The starting design is a 72-residue minibinder against casein kinase II subunit beta from Saccharomycetales.

Target sequence: MSQEFVEDYSRTGSSDDEDSGAYDEWIPSFCSRFGHEYFCQVPTEFIEDDFNMTSLSQEVPHYRKALDLILDLEAMSDEEEDEDDVVEEDEVDQEMQSNDGHDEGKRRNKSPVVNKSIIEHAAEQLYGLIHARFILTKPGLQAMAEKFDHKEFGTCPRYYCNGMQLLPCGLSDTVGKHTVRLYCPSCQDLYLPQSSRFLCLEGAFWGTSFPGVFLKHFKELEEYVERKSKESYELKVFGFRINDEAVSGPRMKWLRQYPSTEEDWEEFAKCEFETPAV

Starting binder: GDPELEKLYEEFRKMAESPSILYIVELEGKRYAVSKTFVQTFIQYAKQKGINSIEELKKIFKKRLEYIVQLN

A model of the two together, with the target as the first chain:
Amino acid sequence: MSQEFVEDYSRTGSSDDEDSGAYDEWIPSFCSRFGHEYFCQVPTEFIEDDFNMTSLSQEVPHYRKALDLILDLEAMSDEEEDEDDVVEEDEVDQEMQSNDGHDEGKRRNKSPVVNKSIIEHAAEQLYGLIHARFILTKPGLQAMAEKFDHKEFGTCPRYYCNGMQLLPCGLSDTVGKHTVRLYCPSCQDLYLPQSSRFLCLEGAFWGTSFPGVFLKHFKELEEYVERKSKESYELKVFGFRINDEAVSGPRMKWLRQYPSTEEDWEEFAKCEFETPAV
Amino acid sequence: GDPELEKLYEEFRKMAESPSILYIVELEGKRYAVSKTFVQTFIQYAKQKGINSIEELKKIFKKRLEYIVQLN
């Protein structure tokens, strides 16, 4: 009786957002968002190690508040600041005249009230940079290998790569330059994600070194790829000839994949981390 | 200061300025694969901690070995 009903209810747990599954914690919530499937969860122990956080305060605006948000300290920190600020803002009469913004003179906070949106953006940037460091570690490589094994980054579109799973990476380790790319260990080419949900991801959140470190760690894959590379030449002579030197050839086309629909272009234009390739 | 430490820092600085994205570091006969980002982070960490001897630097590096890909 209760087992049958409860099992059905539990199996539809995604429909029971309120029951089992609200990720109240920042990291699981961020990683479970639509379009964030490429991220793994970084353990808080990694973040609490000051080696791993070295110099990130110089890279991310609002670093302390962003970090507190990632570690689920934001509500306590914000409440303390807001209460102090509110008490000082009870001299509202002089701050009321700072109605310069007409946002009720910031009578809520002396800092802009939109700081919560700005802090959330900073937290996302900070987490991405932490993530890029984490995935190069043994635990991070293992977490990414599980995603790789489940084909969460997709497979290579080239026929002779025989469905080789892809690895995410960036073209730069600097934020704001390039969106994420997918590396094929077999053909050693880079591809844009095929789904529009991944087109705006900042490439620096995986970094330039991840595929190389991954392959050095998982030596069986590295060795398999070396054998497969020698075999794949024979498959390419089957009835078709590909001109890899052509500007518009299949290989060049794959390297230059851009959004192809108006909807995809609109999502791409909203990306804060990469300008359109013009 | 410690000339050996200064020489090591200069080698790490050259690695960070290189176009290479993957490096091999050897310590006590073992080889490790490290990223450019790791090299930059390690140098910055050592400077922030005021490390002033090569032996202390090697000790800190050894604490990170459990997280670093070992090649042999």

The binder's second helix gathers Phe38, Thr41, Phe42 and Tyr45 around target Phe51, while binder Lys49 and Arg64 form salt bridges with target Asp50 and Asp49, respectively. Binder Ile21 and Leu22 lie along target Thr208 to Gly212, and the binder's C-terminal stretch meets target Lys138 and the helix bearing Lys216. All structures and binding effects here are computed predictions, not measurements.

## Step 1: Leu22Thr

Threonine goes in place of binder Leu22, a first-strand residue resting on target Gly212. This variant is predicted to bind far less tightly than the start, which remains the incumbent, or best design so far. Threonine only grazes target Ser209 and Val213, and the binder shifts. Its short, polar side chain probably covers the glycine poorly.

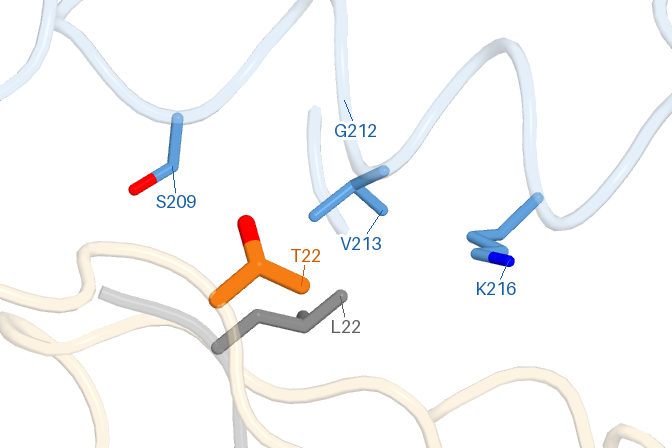
Leu22Thr, with the old side chain gray, the new one orange, and target Ser209, Gly212, Val213 and Lys216 blue. Only one of the repeated predictions is pictured each time, with dashes for its possible hydrogen bonds; some don't hold up in repeat predictions, and the text doesn't count them.

## Step 2: Leu71Gly

Glycine goes in place of binder Leu71, a loop residue that leans on target Lys216 and shares a backbone hydrogen bond with target Lys219. The replacement decreases predicted affinity. Glycine holds no lasting contact, and binder Tyr67 and Val69 lose their links to target Lys138 and Lys216, suggesting that leucine anchors the tail.

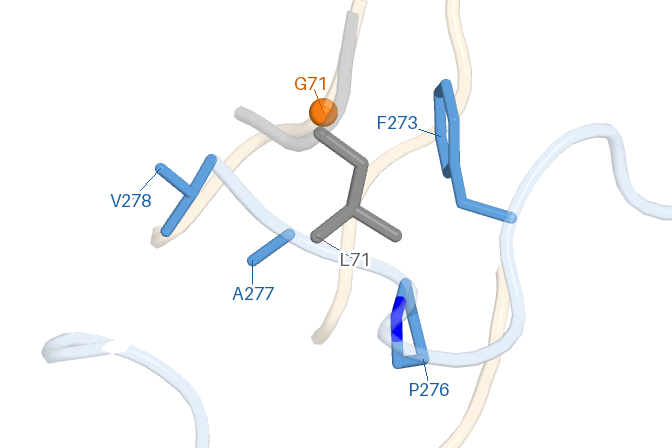
Leu71Gly, with the old binder overlaid on the new pose, near target Phe273, Pro276, Ala277 and Val278.

## Step 3: Lys49Arg

Arginine goes in place of binder Lys49, the second-helix partner of target Asp50. Modelled affinity is essentially unaltered. The salt bridge persists, so either positive side chain seems to serve.

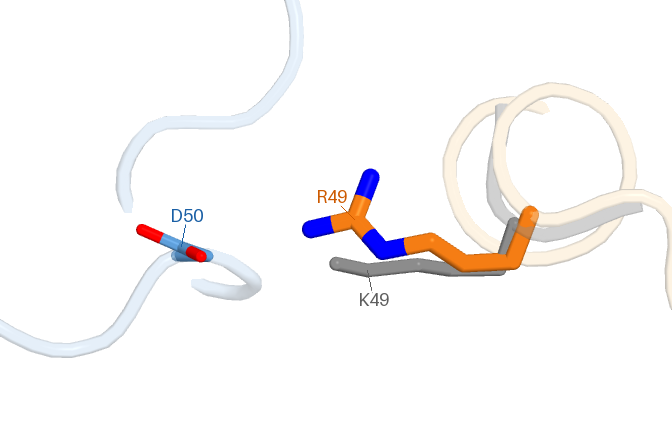
Lys49Arg beside target Asp50.

## Step 4: Tyr67Asn

Asparagine goes in place of binder Tyr67, a third-helix residue that lies against target Thr137 and Pro139 and bonds backbone to backbone with Lys138. Predicted binding improves, making this the incumbent. The hydrogen bond survives while the ring's packing disappears. The smaller residue may let the binder settle better, though the contacts alone do not explain the gain.

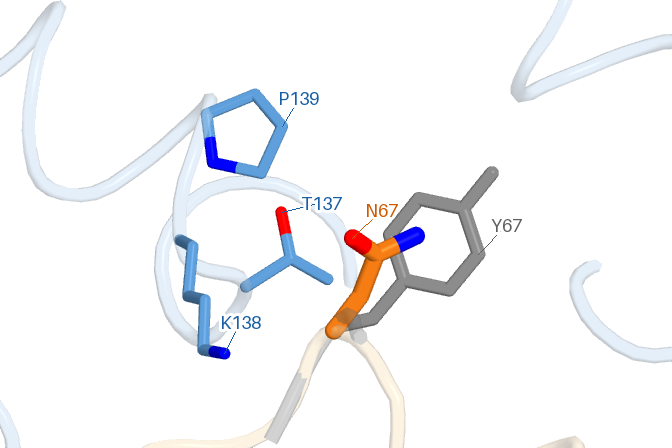
Tyr67Asn with target Thr137, Lys138 and Pro139.

## Step 5: Ser35Ala

Alanine goes in place of binder Ser35, which brushes target Leu136 and Ser209 from the second strand. The result is expected to be a better binder and becomes the incumbent. Alanine also brushes target Val213, and in the shifted pose binder Thr37 meets target Asp173 and binder Gln44 hydrogen-bonds to target Ser55. A methyl group plausibly suits the nearby leucine and valine better than a hydroxyl does.

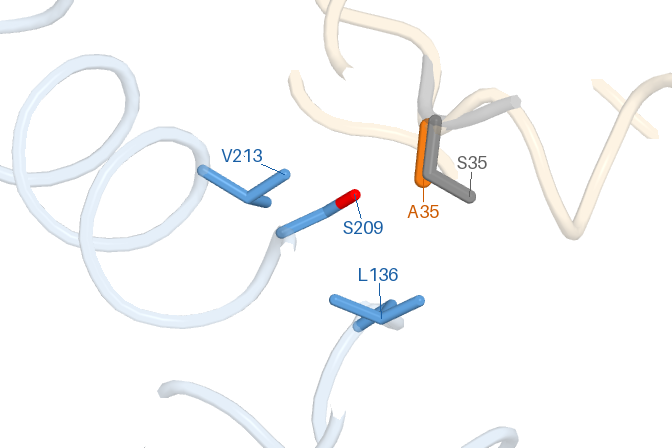
Ser35Ala, with the old binder overlaid on the new pose, near target Leu136, Ser209 and Val213.

## Step 6: Glu26Ile

Isoleucine goes in place of binder Glu26, a first-strand residue without stable target contact. This variant is predicted to bind less tightly than the incumbent. Isoleucine does not engage the target either, leaving the loss unexplained.

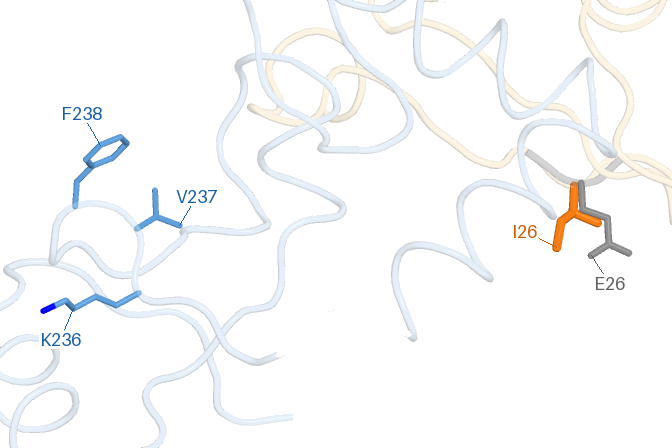
Glu26Ile with target Lys236, Val237 and Phe238.

## Step 7: Gln44Glu

Glutamate goes in place of binder Gln44, which hydrogen-bonds to target Ser55 from the second helix. The replacement does not appreciably alter computed affinity. Glutamate merely skims target Thr54 and Ser55, so the lost bond appears dispensable.

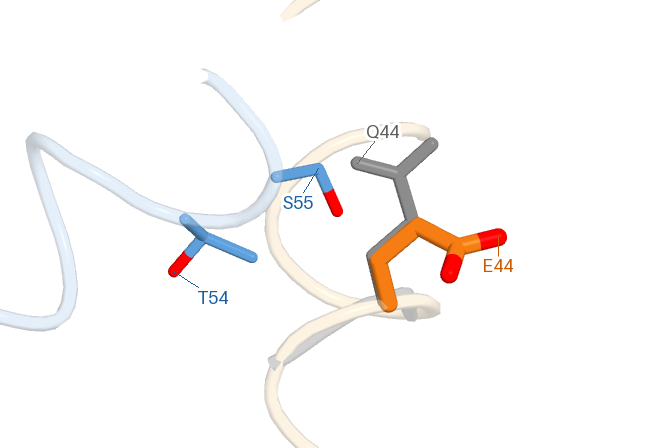
Gln44Glu beside target Thr54 and Ser55.

## Step 8: Ile21Glu

Glutamate goes in place of binder Ile21, a loop residue that sits on target Thr208 and has a backbone hydrogen bond with Ser209. Predicted affinity is compromised. Both contacts remain, with added packing against target Ser209, so the cost may come from partly burying a charge.

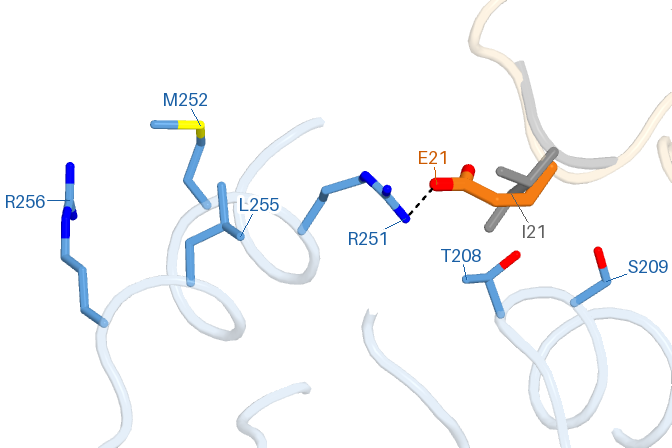
Ile21Glu among target Thr208, Ser209, Arg251, Met252, Leu255 and Arg256.

## Step 9: Tyr45Phe

Phenylalanine goes in place of binder Tyr45, whose ring presses on target Asp50, Phe51 and Thr54. Modelled binding is largely unaffected. Phenylalanine keeps the same partners, implying that the hydroxyl adds little.

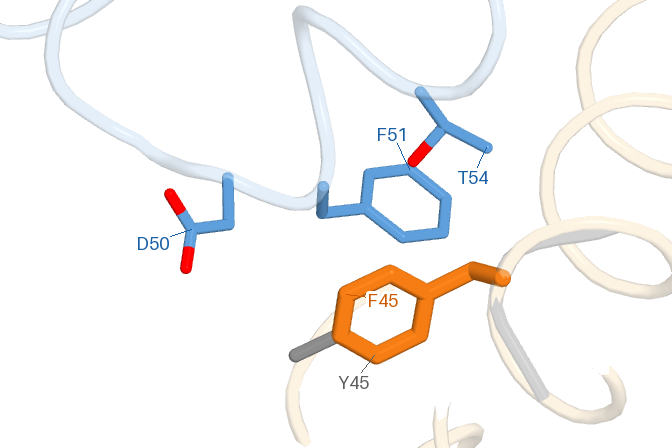
Tyr45Phe with target Asp50, Phe51 and Thr54.

## Step 10: Tyr45Ile

Isoleucine goes in place of the same Tyr45, which the incumbent retains against target Asp50, Phe51 and Thr54. The result is expected to be a far worse binder. No reliable pose emerges, so its contacts are unknown. A shorter, branched side chain probably cannot replace the broad face of an aromatic ring.

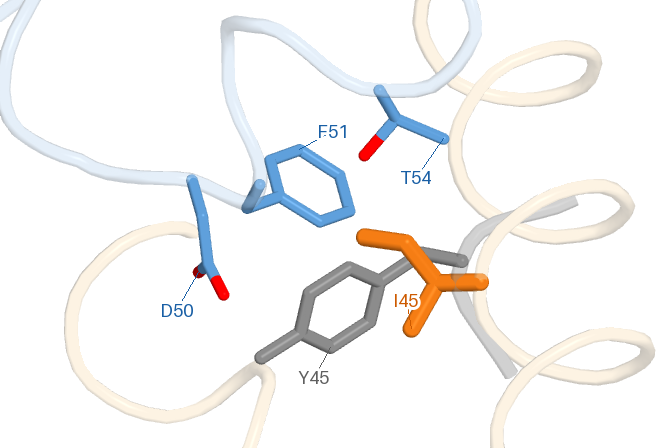
Tyr45Ile, overlaid on the earlier design's pose, with target Asp50, Phe51 and Thr54.

## Step 11: Leu8Pro

Proline goes in place of binder Leu8, which lies off the interface in the first helix. This variant is predicted to bind about as tightly as the incumbent. Proline also stays clear of the target, and any helix distortion it causes may be too remote to matter.

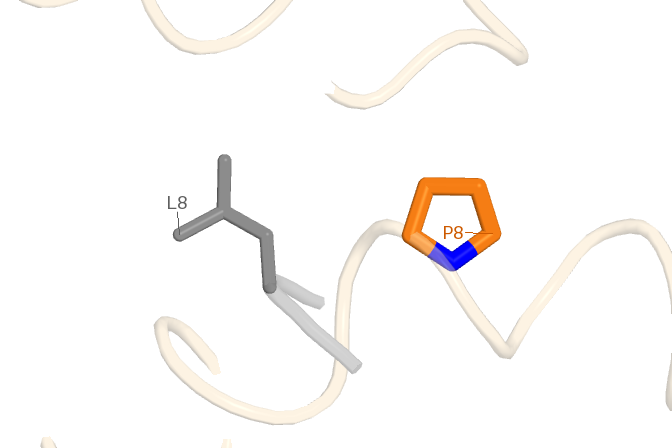
Leu8Pro, with the old binder overlaid on the new pose and no target residue near enough to draw.

## Step 12: Leu22Gln

Glutamine goes in place of binder Leu22, the residue covering target Gly212. The replacement decreases predicted affinity. Glutamine makes only glancing contact with target Ser209, Gly212, Val213 and Lys216. As with threonine, a polar group seems ill suited to the backbone surface that glycine leaves exposed.

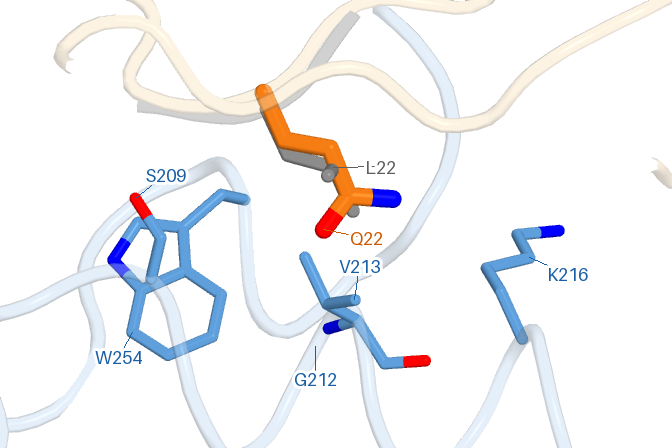
Leu22Gln, with the old binder overlaid on the new pose, near target Ser209, Gly212, Val213, Lys216 and Trp254.

## Step 13: Phe61Leu

Leucine goes in place of binder Phe61, a third-helix residue with no regular target partner. Computed affinity is about the same. Leucine finds no partner either, and although binder Tyr45 slips off target Thr54, that contact appears minor.

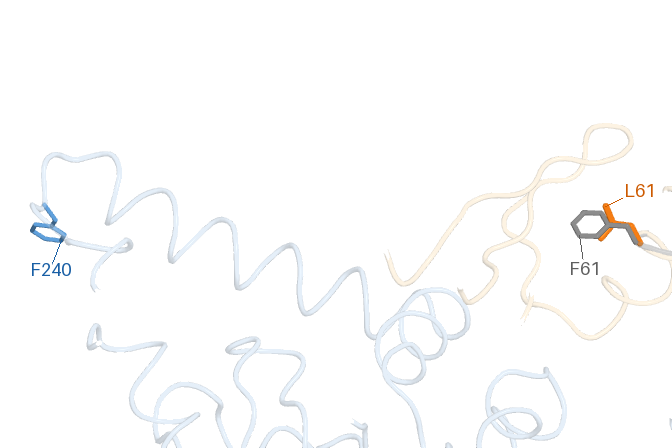
Phe61Leu with target Phe240.

## Step 14: Tyr23His

Histidine goes in place of binder Tyr23, a first-strand residue lacking consistent target contact. Predicted binding improves, and the variant becomes the incumbent. The pose holds, and histidine lightly touches target Glu274. A polar attraction is possible, but so faint a contact is an uncertain explanation.

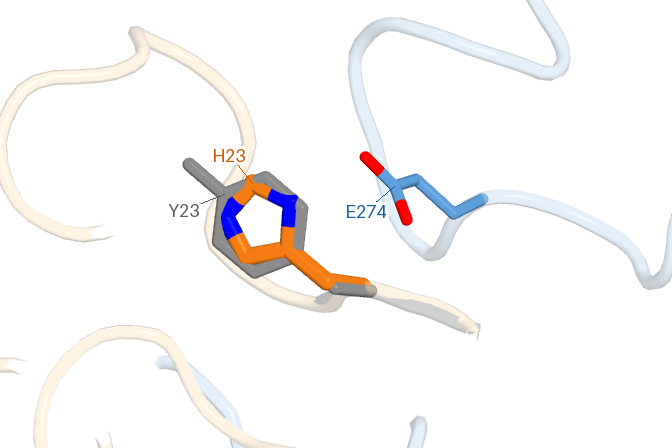
Tyr23His, with the old binder overlaid on the new pose, near target Glu274.

## Step 15: Leu71Asn

Asparagine goes in place of binder Leu71, the tail residue engaging target Lys216 and Lys219. The result is expected to be a far worse binder. Asparagine still meets Lys216 and hydrogen-bonds to Lys219, but binder Val69 trades target Lys216 for Leu141. Together with the glycine result, this suggests the tail needs nonpolar bulk against the lysine's hydrocarbon stem.

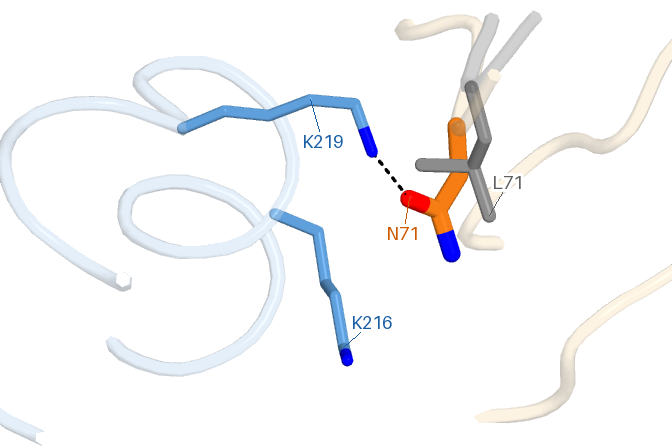
Leu71Asn beside target Lys216 and Lys219.

## Step 16: Ala33Leu

Leucine goes in place of binder Ala33, which abuts target Lys216 from the second strand. This variant is predicted to bind about as tightly as the incumbent. Leucine also reaches target Val213, and packing grows elsewhere, but binder Val69 leaves target Lys216. The gains and the loss may cancel.

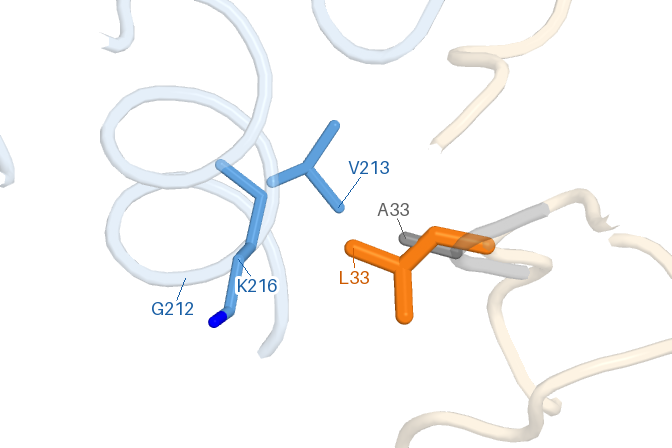
Ala33Leu with target Gly212, Val213 and Lys216.

## Step 17: Leu5Ala

Alanine goes in place of binder Leu5, a first-helix residue away from the target. The replacement leaves modelled affinity much as it was, probably because alanine also lies outside the interface.

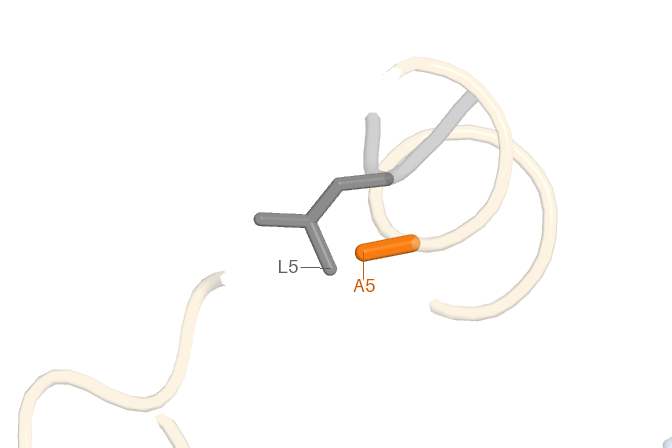
Leu5Ala, with the old binder overlaid on the new pose and no target residue near enough to draw.

## The final design and the target's preferences

The best design overall is the step 14 variant, which carries asparagine in place of Tyr67, alanine in place of Ser35 and histidine in place of Tyr23. It is predicted to bind far better than the start, through a confidently modelled interface.

Final binder: GDPELEKLYEEFRKMAESPSILHIVELEGKRYAVAKTFVQTFIQYAKQKGINSIEELKKIFKKRLENIVQLN

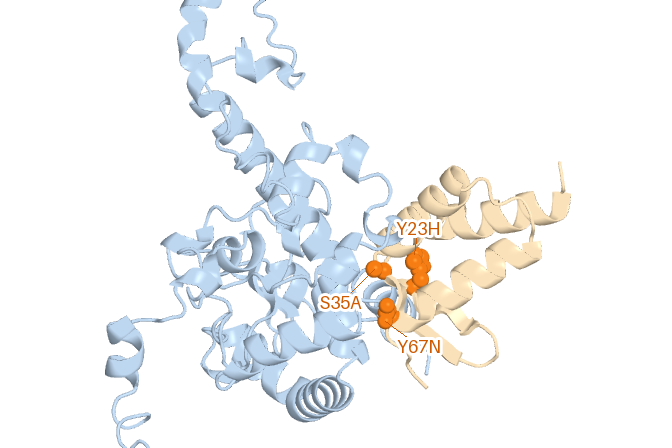
The final complex, with the target pale blue, the binder pale orange and the side chains that differ from the start as orange spheres.

Around target Phe51, the predictions favor an aromatic ring at binder position 45, either tyrosine or phenylalanine, alongside binder Phe38, Thr41 and Phe42. Positive side chains meet the neighboring target aspartates, with lysine or arginine at binder position 49 and arginine at 64. Along target Thr208 to Lys219, the predictions favor nonpolar binder residues: isoleucine at 21 and leucine at 22 and 71. They also prefer alanine at binder position 35, histidine at 23 and asparagine at 67, whose backbone bonds to target Lys138.

The binder replacements to avoid, by these predictions, are isoleucine at 45 or 26, glutamate at 21, polar side chains at 22, and glycine or asparagine at 71.